# Fitting a Nanobody to a Bacterial Rhodanese-Related Sulfurtransferase

An exposed β-sheet poses a mixed chemical problem. Charged and nonpolar side chains lie close together, so a binder must cover the nonpolar ones without depriving the polar groups of hydrogen-bond partners. The site on this target, a bacterial rhodanese-related sulfurtransferase, was of that kind, made mostly of strands with a few adjoining loop residues.

Target sequence: MVGSAIGRLEVWYAAECNGEWEHTYGIVIETLDNPGWRLRVDLAETTLRDVAFTAVNRETSPQDWIDCRVKDGSFQGCGGAGNLEEIITIFLGWAESYRGK

Starting nanobody (VHH) sequence: QVQLQESGGGLVQAGGSLRLSCAASGSFDILDPMGWYRQAPGKEREQVAGIFLRTFTDYADSVKGRFTISRDNDTVYLQMNSLKPEDTAVYYCAARDIYSKRRDGGMDYWGQGTQVTVSS

This is the structural model for those sequences.
Amino acid sequence: MVGSAIGRLEVWYAAECNGEWEHTYGIVIETLDNPGWRLRVDLAETTLRDVAFTAVNRETSPQDWIDCRVKDGSFQGCGGAGNLEEIITIFLGWAESYRGK
Amino acid sequence: QVQLQESGGGLVQAGGSLRLSCAASGSFDILDPMGWYRQAPGKEREQVAGIFLRTFTDYADSVKGRFTISRDNDTVYLQMNSLKPEDTAVYYCAARDIYSKRRDGGMDYWGQGTQVTVSS
């Protein structure tokens, strides 16, 4: 209930909203043609900007795969059609470890 | 715009080997899948090999066991072993943009081709 992947993502996003960041940066979730999902989270001006992320790659089948990395100033997670929650969870596991407080 | 540049073609005797390379450059986000096609004179262009991500490969029956496709990021390779005269063709690299709007599922970008000639 509390702690669903979507709920946790909402909390992270709301905490980054400071009257300035959200007007330039943000989060994109979109479908891929292959098929699948992509999560892109802008990291500029966040505490994650310079934090190392160890790329996560898993290729179980064409329908069940993960490729998450930090590239060009953003977290970029991709995966198969059933992997959206896993992508979000990978991001949050990293982000919550370094959010501080 | 995306440019695909093939290299590695040439003249080889039957039974020989060649390794083709294709590098992508330009303005693109993610190219996946990528693949190799060929067209012999007077014939339709046909898929030779395709690759999705790094490990999901597919091959035309005529080349299975002799050709191996592989990929390193935005560069795709075709190792061609045990070449036969019927492998003579222009070989094209092709790629699909992950945000492609093609409804036919076809490739968005094509290289200019590299000639492979296998003499008997």

All structures and outcomes described here were computed, and none was tested at the bench. Residues are numbered sequentially along each chain, without an antibody numbering scheme. Each step made one change to the parent sequence, meaning the best design up to that point, and was judged against it. CDR1, CDR2 and CDR3 are the nanobody's three binding loops.

## Step 1: R54T

The change R54T, in CDR2, was neutral in its predicted effect. The starting nanobody could not be placed reliably on the target, and exchanging a long, positive arginine for a small, polar threonine did not alter that. There were no dependable contacts to compare, and the starting sequence remained the parent.

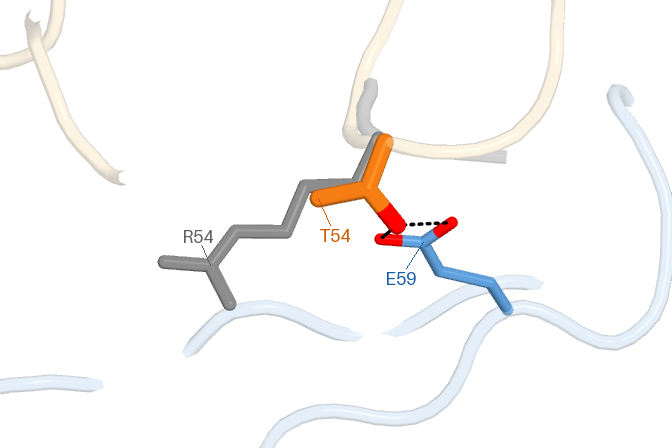
R54T near target Glu59, with the old side chain in gray, the new one in orange and the target in blue. The close-ups each come from a single predicted structure, whose polar contacts are dashed; some don't hold up in repeat predictions, and the text doesn't count them.

## Step 2: Y99F

Y99F, in CDR3, was predicted to stabilize the complex. The nanobody now took up a well-defined position, with its Phe99 against target Glu30, Leu32 and Arg38.

Phenylalanine is tyrosine without the hydroxyl. A plain ring may have better suited the surface formed by leucine and the carbon stems of the two charged residues, although the uncertain placement of Tyr99 prevented a direct comparison. Phe99 was carried forward.

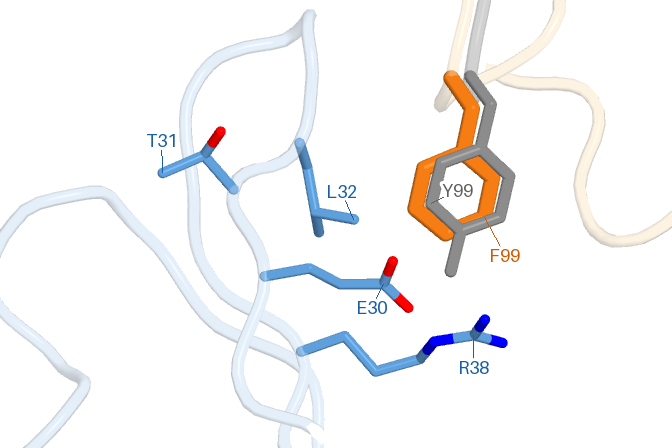
Y99F with target Glu30, Thr31, Leu32 and Arg38.

## Step 3: F56Y

With F56Y, in CDR2, the modelled interaction became much weaker. The nanobody's Phe56 had lain along target Glu59, Thr60, Ser61 and Pro62, where a strand runs into a loop. With tyrosine there, the complex had no reliable geometry. The added hydroxyl may have lacked either room or a hydrogen-bond partner, and the parent kept Phe56.

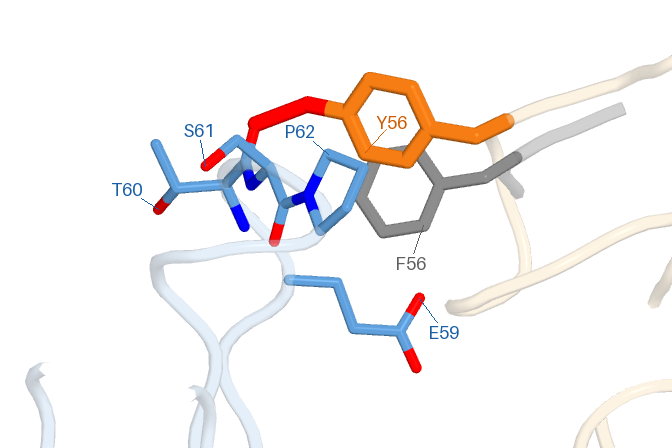
F56Y with target Glu59, Thr60, Ser61 and Pro62.

## Step 4: F56H

F56H, at the same position, had a strongly negative predicted effect. Phenylalanine's contact with target Glu59 through Pro62 gave way to an uncertain placement of the whole nanobody. Histidine is also flat and aromatic, but it is smaller and more polar, which suggested that a ring alone was insufficient. The change was discarded.

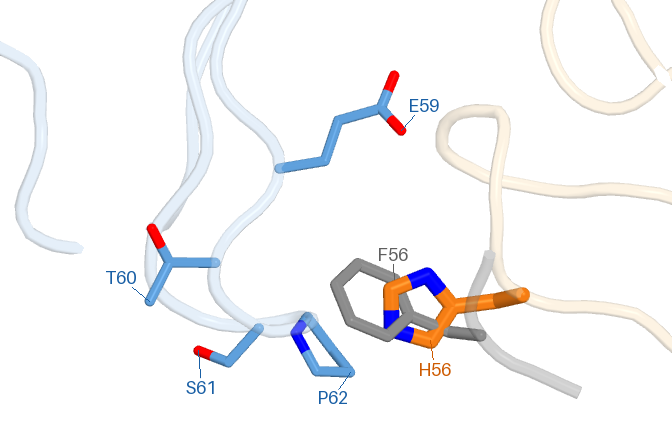
F56H beside the target segment from Glu59 to Pro62.

## Step 5: L53D

The CDR2 change L53D was predicted to destabilize the complex severely. The nanobody's Leu53 had rested against target Glu59 and Trp65, whereas the aspartate variant found no settled position. Aspartate offered less nonpolar surface to the tryptophan and would have brought a negative charge close to the glutamate. Either could have contributed, and Leu53 stayed.

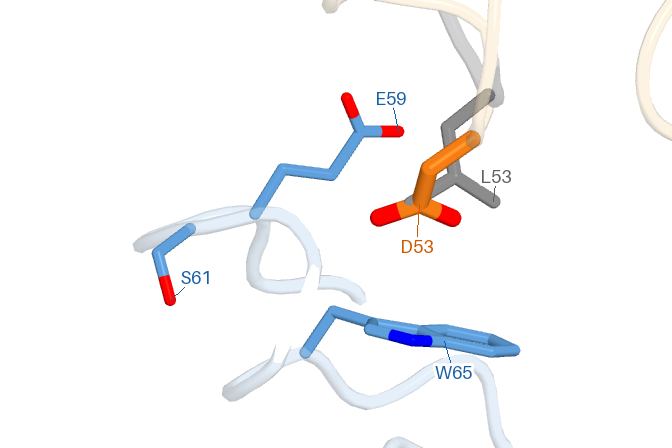
L53D overlaid on the parent's pose, with target Glu59, Ser61 and Trp65.

## Step 6: R54W

R54W, in CDR2, gave a design expected to be a much weaker binder. The nanobody's Arg54 had made a backbone hydrogen bond to target Glu59, but the tryptophan variant could not be located with confidence. Tryptophan has the same backbone groups, so the harm was perhaps indirect, with the bulky ring disturbing how the loop lay. Arg54 was retained.

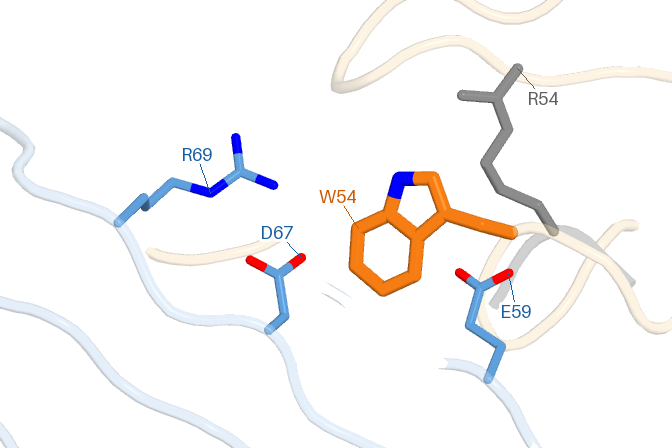
R54W with target Glu59, Asp67 and Arg69.

## Step 7: F56A

F56A, in CDR2, was far inferior by the score. A methyl group replaced the ring that had covered target Glu59 through Pro62, and no dependable arrangement of the two proteins remained. Alanine adds neither bulk nor polarity, so the likely cause was lost packing surface. The parent sequence was unchanged.

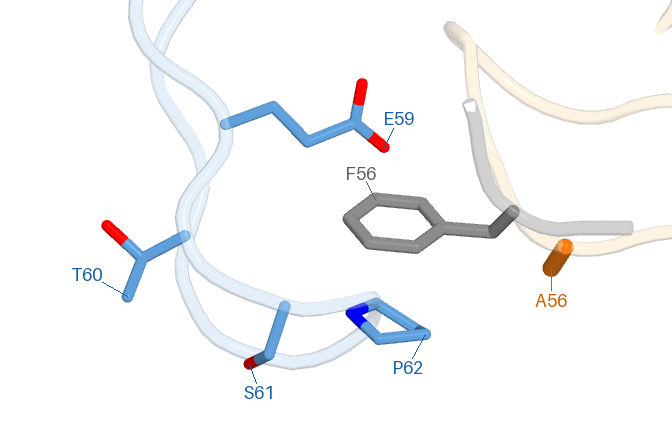
F56A with target residues Glu59 through Pro62.

## Step 8: S100R

S100R, in CDR3, made the modelled interaction stronger. Both the old serine and the new arginine only grazed target Asp33, and the gains appeared nearby: nanobody Ile98 came against target Asn34, and nanobody Lys101 formed a hydrogen bond to target Thr31.

Arginine may have shifted the loop or supplied a favorable charge near the aspartate, though it formed no salt bridge of its own. Arg100 entered the parent sequence alongside Phe99.

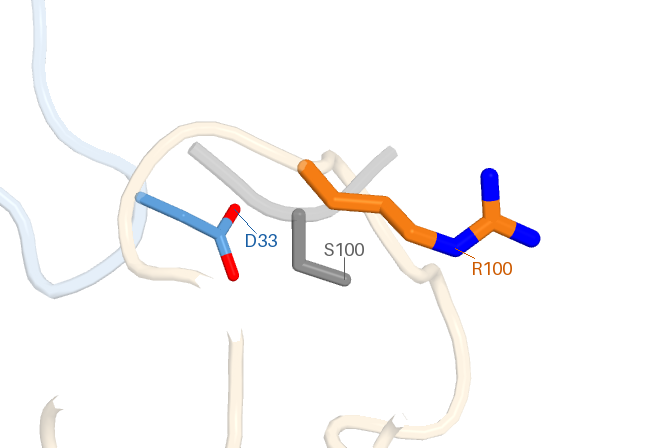
S100R near target Asp33.

## Step 9: F56Y

F56Y, now made in the parent carrying Arg100, was predicted to destabilize the complex greatly. As in step 3, phenylalanine had lain along target Glu59 through Pro62, and tyrosine left the nanobody's position unresolved. The improvement in CDR3 had evidently not made the hydroxyl tolerable in CDR2, so Phe56 remained.

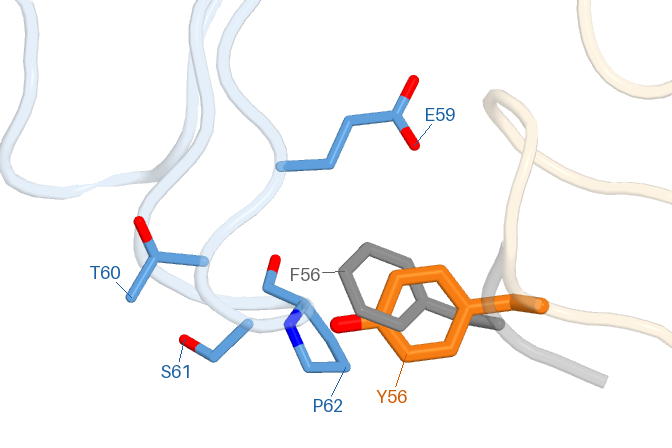
F56Y beside the target segment from Glu59 to Pro62.

## Step 10: D29E

D29E, in CDR1, left the modelled interaction about as strong as before. The nanobody's Asp29 had formed a salt bridge with target Arg38, and glutamate formed the same bridge. With the charge preserved, one extra methylene group seemed to matter little. The parent kept Asp29.

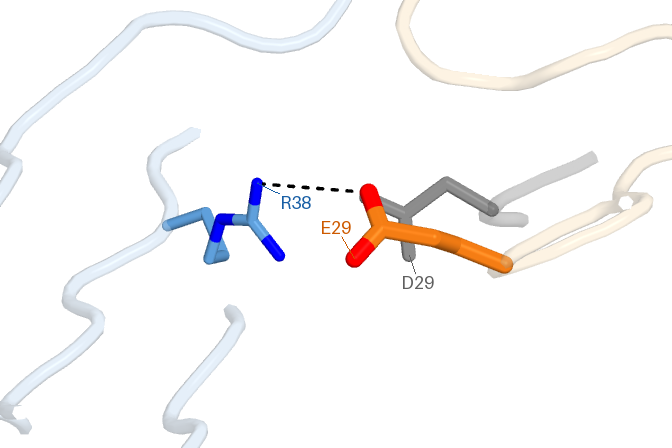
D29E with target Arg38.

## Step 11: F56T

The predicted effect of F56T, in CDR2, was strongly negative. Without the ring against target Glu59 through Pro62, the nanobody again lacked a clear position. Threonine is short and carries a hydroxyl, so it plausibly combined the two faults suggested earlier, too little surface and too much polarity. It was not adopted.

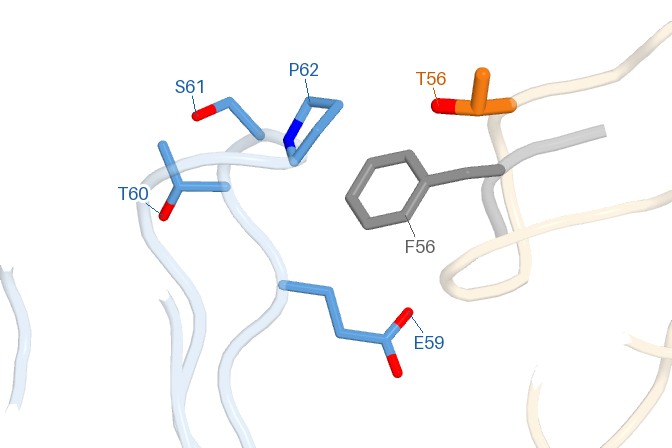
F56T with target Glu59, Thr60, Ser61 and Pro62.

## Step 12: I98P

I98P, in CDR3, produced a design expected to be a stronger binder. Proline preserved isoleucine's contacts with target Leu32 and Asn34, as well as the backbone-to-backbone hydrogen bond with target Asp33. In addition, nanobody Arg102 gained a backbone hydrogen bond to Asp33.

Proline has no amide hydrogen to donate, but its carbonyl can still accept a hydrogen bond. Its ring also restricts the backbone, which may have held CDR3 in a shape suited to the target. Pro98 was carried forward.

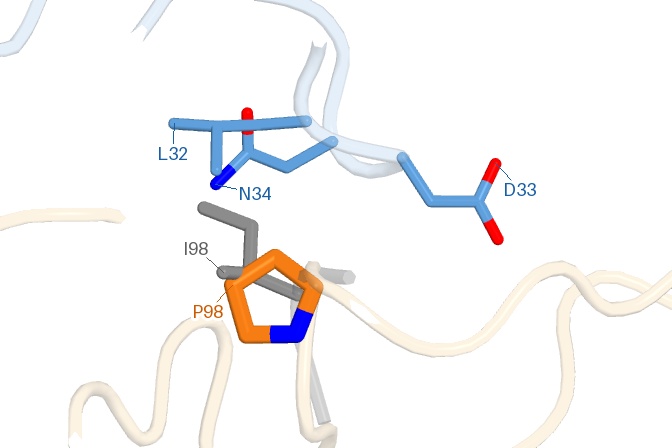
I98P with target Leu32, Asp33 and Asn34.

## Step 13: T55V

With T55V, in CDR2, the modelled interaction became far weaker. The nanobody's Thr55 had hydrogen-bonded to target Glu59 through both backbone and side chain, whereas valine merely rested against it. Neighboring Arg54 also lost its backbone bond to Glu59. A new hydrogen bond from nanobody Arg96 to the backbone of target Asp33 did not compensate.

Valine has nearly the shape of threonine, with a methyl in place of the hydroxyl. The comparison suggested that this hydroxyl supported a small network of bonds around the glutamate. Thr55 was kept.

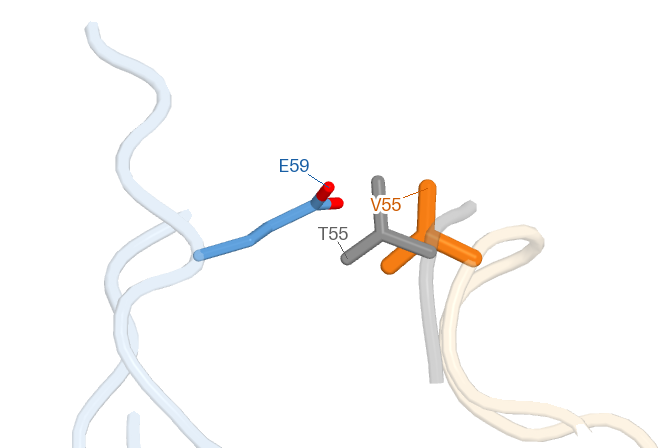
T55V with target Glu59.

## Step 14: D32Y

D32Y, in CDR1, was superior by the score. The nanobody's Asp32 had only brushed target Asn34, and tyrosine made no persistent contact with the target, so direct contacts did not explain the gain.

The surrounding interface did rearrange. Nanobody Leu31 gained a backbone hydrogen bond to target Asn34 and a contact with target Trp65, while nanobody Asp29 switched its salt bridge from target Arg38 to Lys71. Contacts were lost between nanobody Phe52 and target Pro62, and between nanobody Pro98 and target Leu32. Tyrosine may have reshaped CDR1, or removing a negative charge may have helped near a site rich in acids. Tyr32 joined the parent sequence.

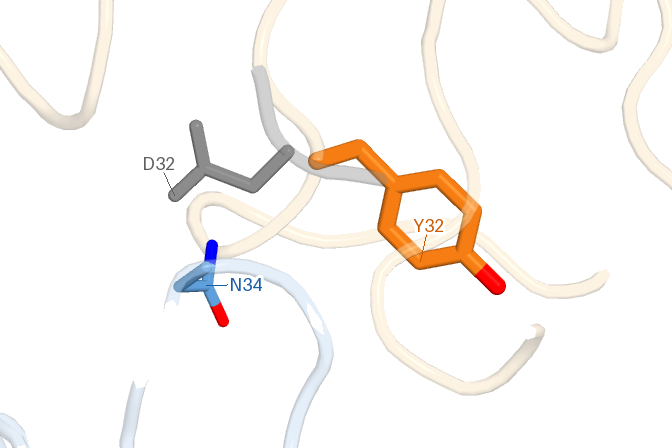
D32Y with target Asn34.

## Step 15: L53N

L53N, in CDR2, was predicted to destabilize the complex markedly. Asparagine still touched target Glu59 and Trp65, as leucine had. Elsewhere, nanobody Phe52 regained target Pro62, and nanobody Lys101 exchanged its contact with target Asp33 for a hydrogen bond to Thr31.

Keeping the same neighbors was therefore not enough. Both aspartate and uncharged asparagine had fared badly here, which pointed to a need for nonpolar surface against the tryptophan, beyond any charge repulsion. Leu53 remained.

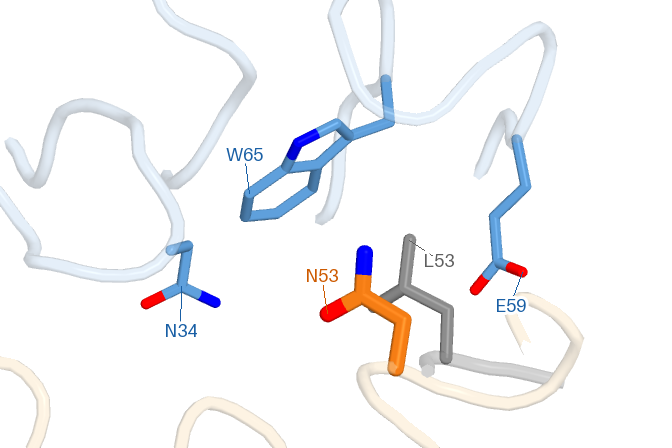
L53N with target Asn34, Glu59 and Trp65.

## Step 16: K101V

K101V, in CDR3, had a negative predicted effect. The nanobody's Lys101 had leaned on target Asp33, while valine maintained no contact with the target. The shorter side chain probably could not reach, and it also gave up a positive charge near the aspartate. The parent retained Lys101.

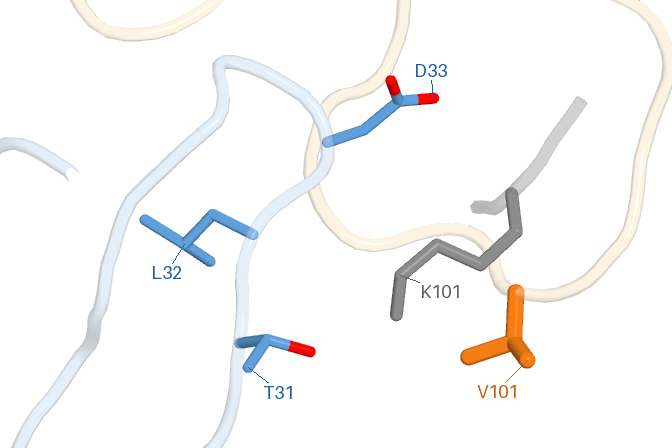
K101V with target Thr31, Leu32 and Asp33.

## Step 17: F56I

F56I, in CDR2, gave a design expected to be a weaker binder. Isoleucine kept phenylalanine's contacts with target Glu59, Ser61 and Pro62 but missed Thr60. Nanobody Lys101 again traded target Asp33 for a hydrogen bond to Thr31.

The loss was milder than with the other replacements at position 56, although those were made in earlier parents. A sizeable nonpolar side chain seemed able to do part of the ring's work. Phe56 was retained.

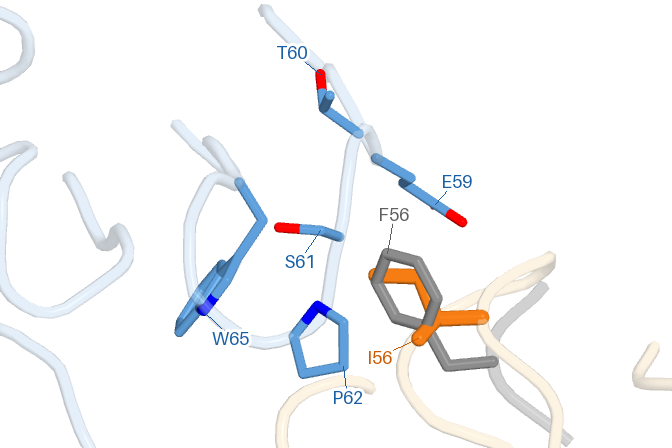
F56I with target Glu59, Thr60, Ser61, Pro62 and Trp65.

## The resulting design

The best design was the one from step 14, carrying D32Y, I98P, Y99F and S100R. It was far superior to the starting nanobody by the score, and its interface was predicted with confidence.

Final sequence: QVQLQESGGGLVQAGGSLRLSCAASGSFDILYPMGWYRQAPGKEREQVAGIFLRTFTDYADSVKGRFTISRDNDTVYLQMNSLKPEDTAVYYCAARDPFRKRRDGGMDYWGQGTQVTVSS

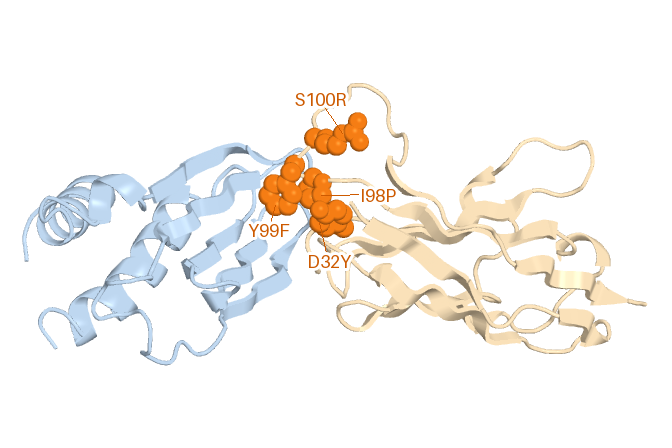
The whole final complex, with the target in pale blue, the nanobody in pale orange and the side chains that differ from the start as orange spheres.

## What this target wants from a binder

In CDR2, the predictions favored nonpolar side chains flanking a hydrogen-bonding center. Leu53 covered target Glu59 and Trp65, assisted at the tryptophan by Phe52, while Phe56 spanned target Glu59 through Pro62. Between them, the backbone of Arg54 and the backbone and hydroxyl of Thr55 held Glu59.

In CDR3, they favored proline at 98, a ring without a hydroxyl at 99 against target Leu32 and Arg38, and long, positive side chains at 100 and 101 near target Asp33, which also formed a salt bridge with nanobody Arg96. In CDR1, the best model paired an acid at 29 with target Lys71 and set Leu31 against target Trp65 and Cys78. Nanobody Tyr32 and Arg100 were preferred despite making little or no direct contact, apparently through their effects on nearby residues.

The predictions argued against polar residues at nanobody position 53, tryptophan at 54, loss of the hydroxyl at 55 and valine at 101. At position 56 they favored a large, flat, wholly nonpolar side chain, since every smaller or more polar replacement tried there weakened the modelled interaction.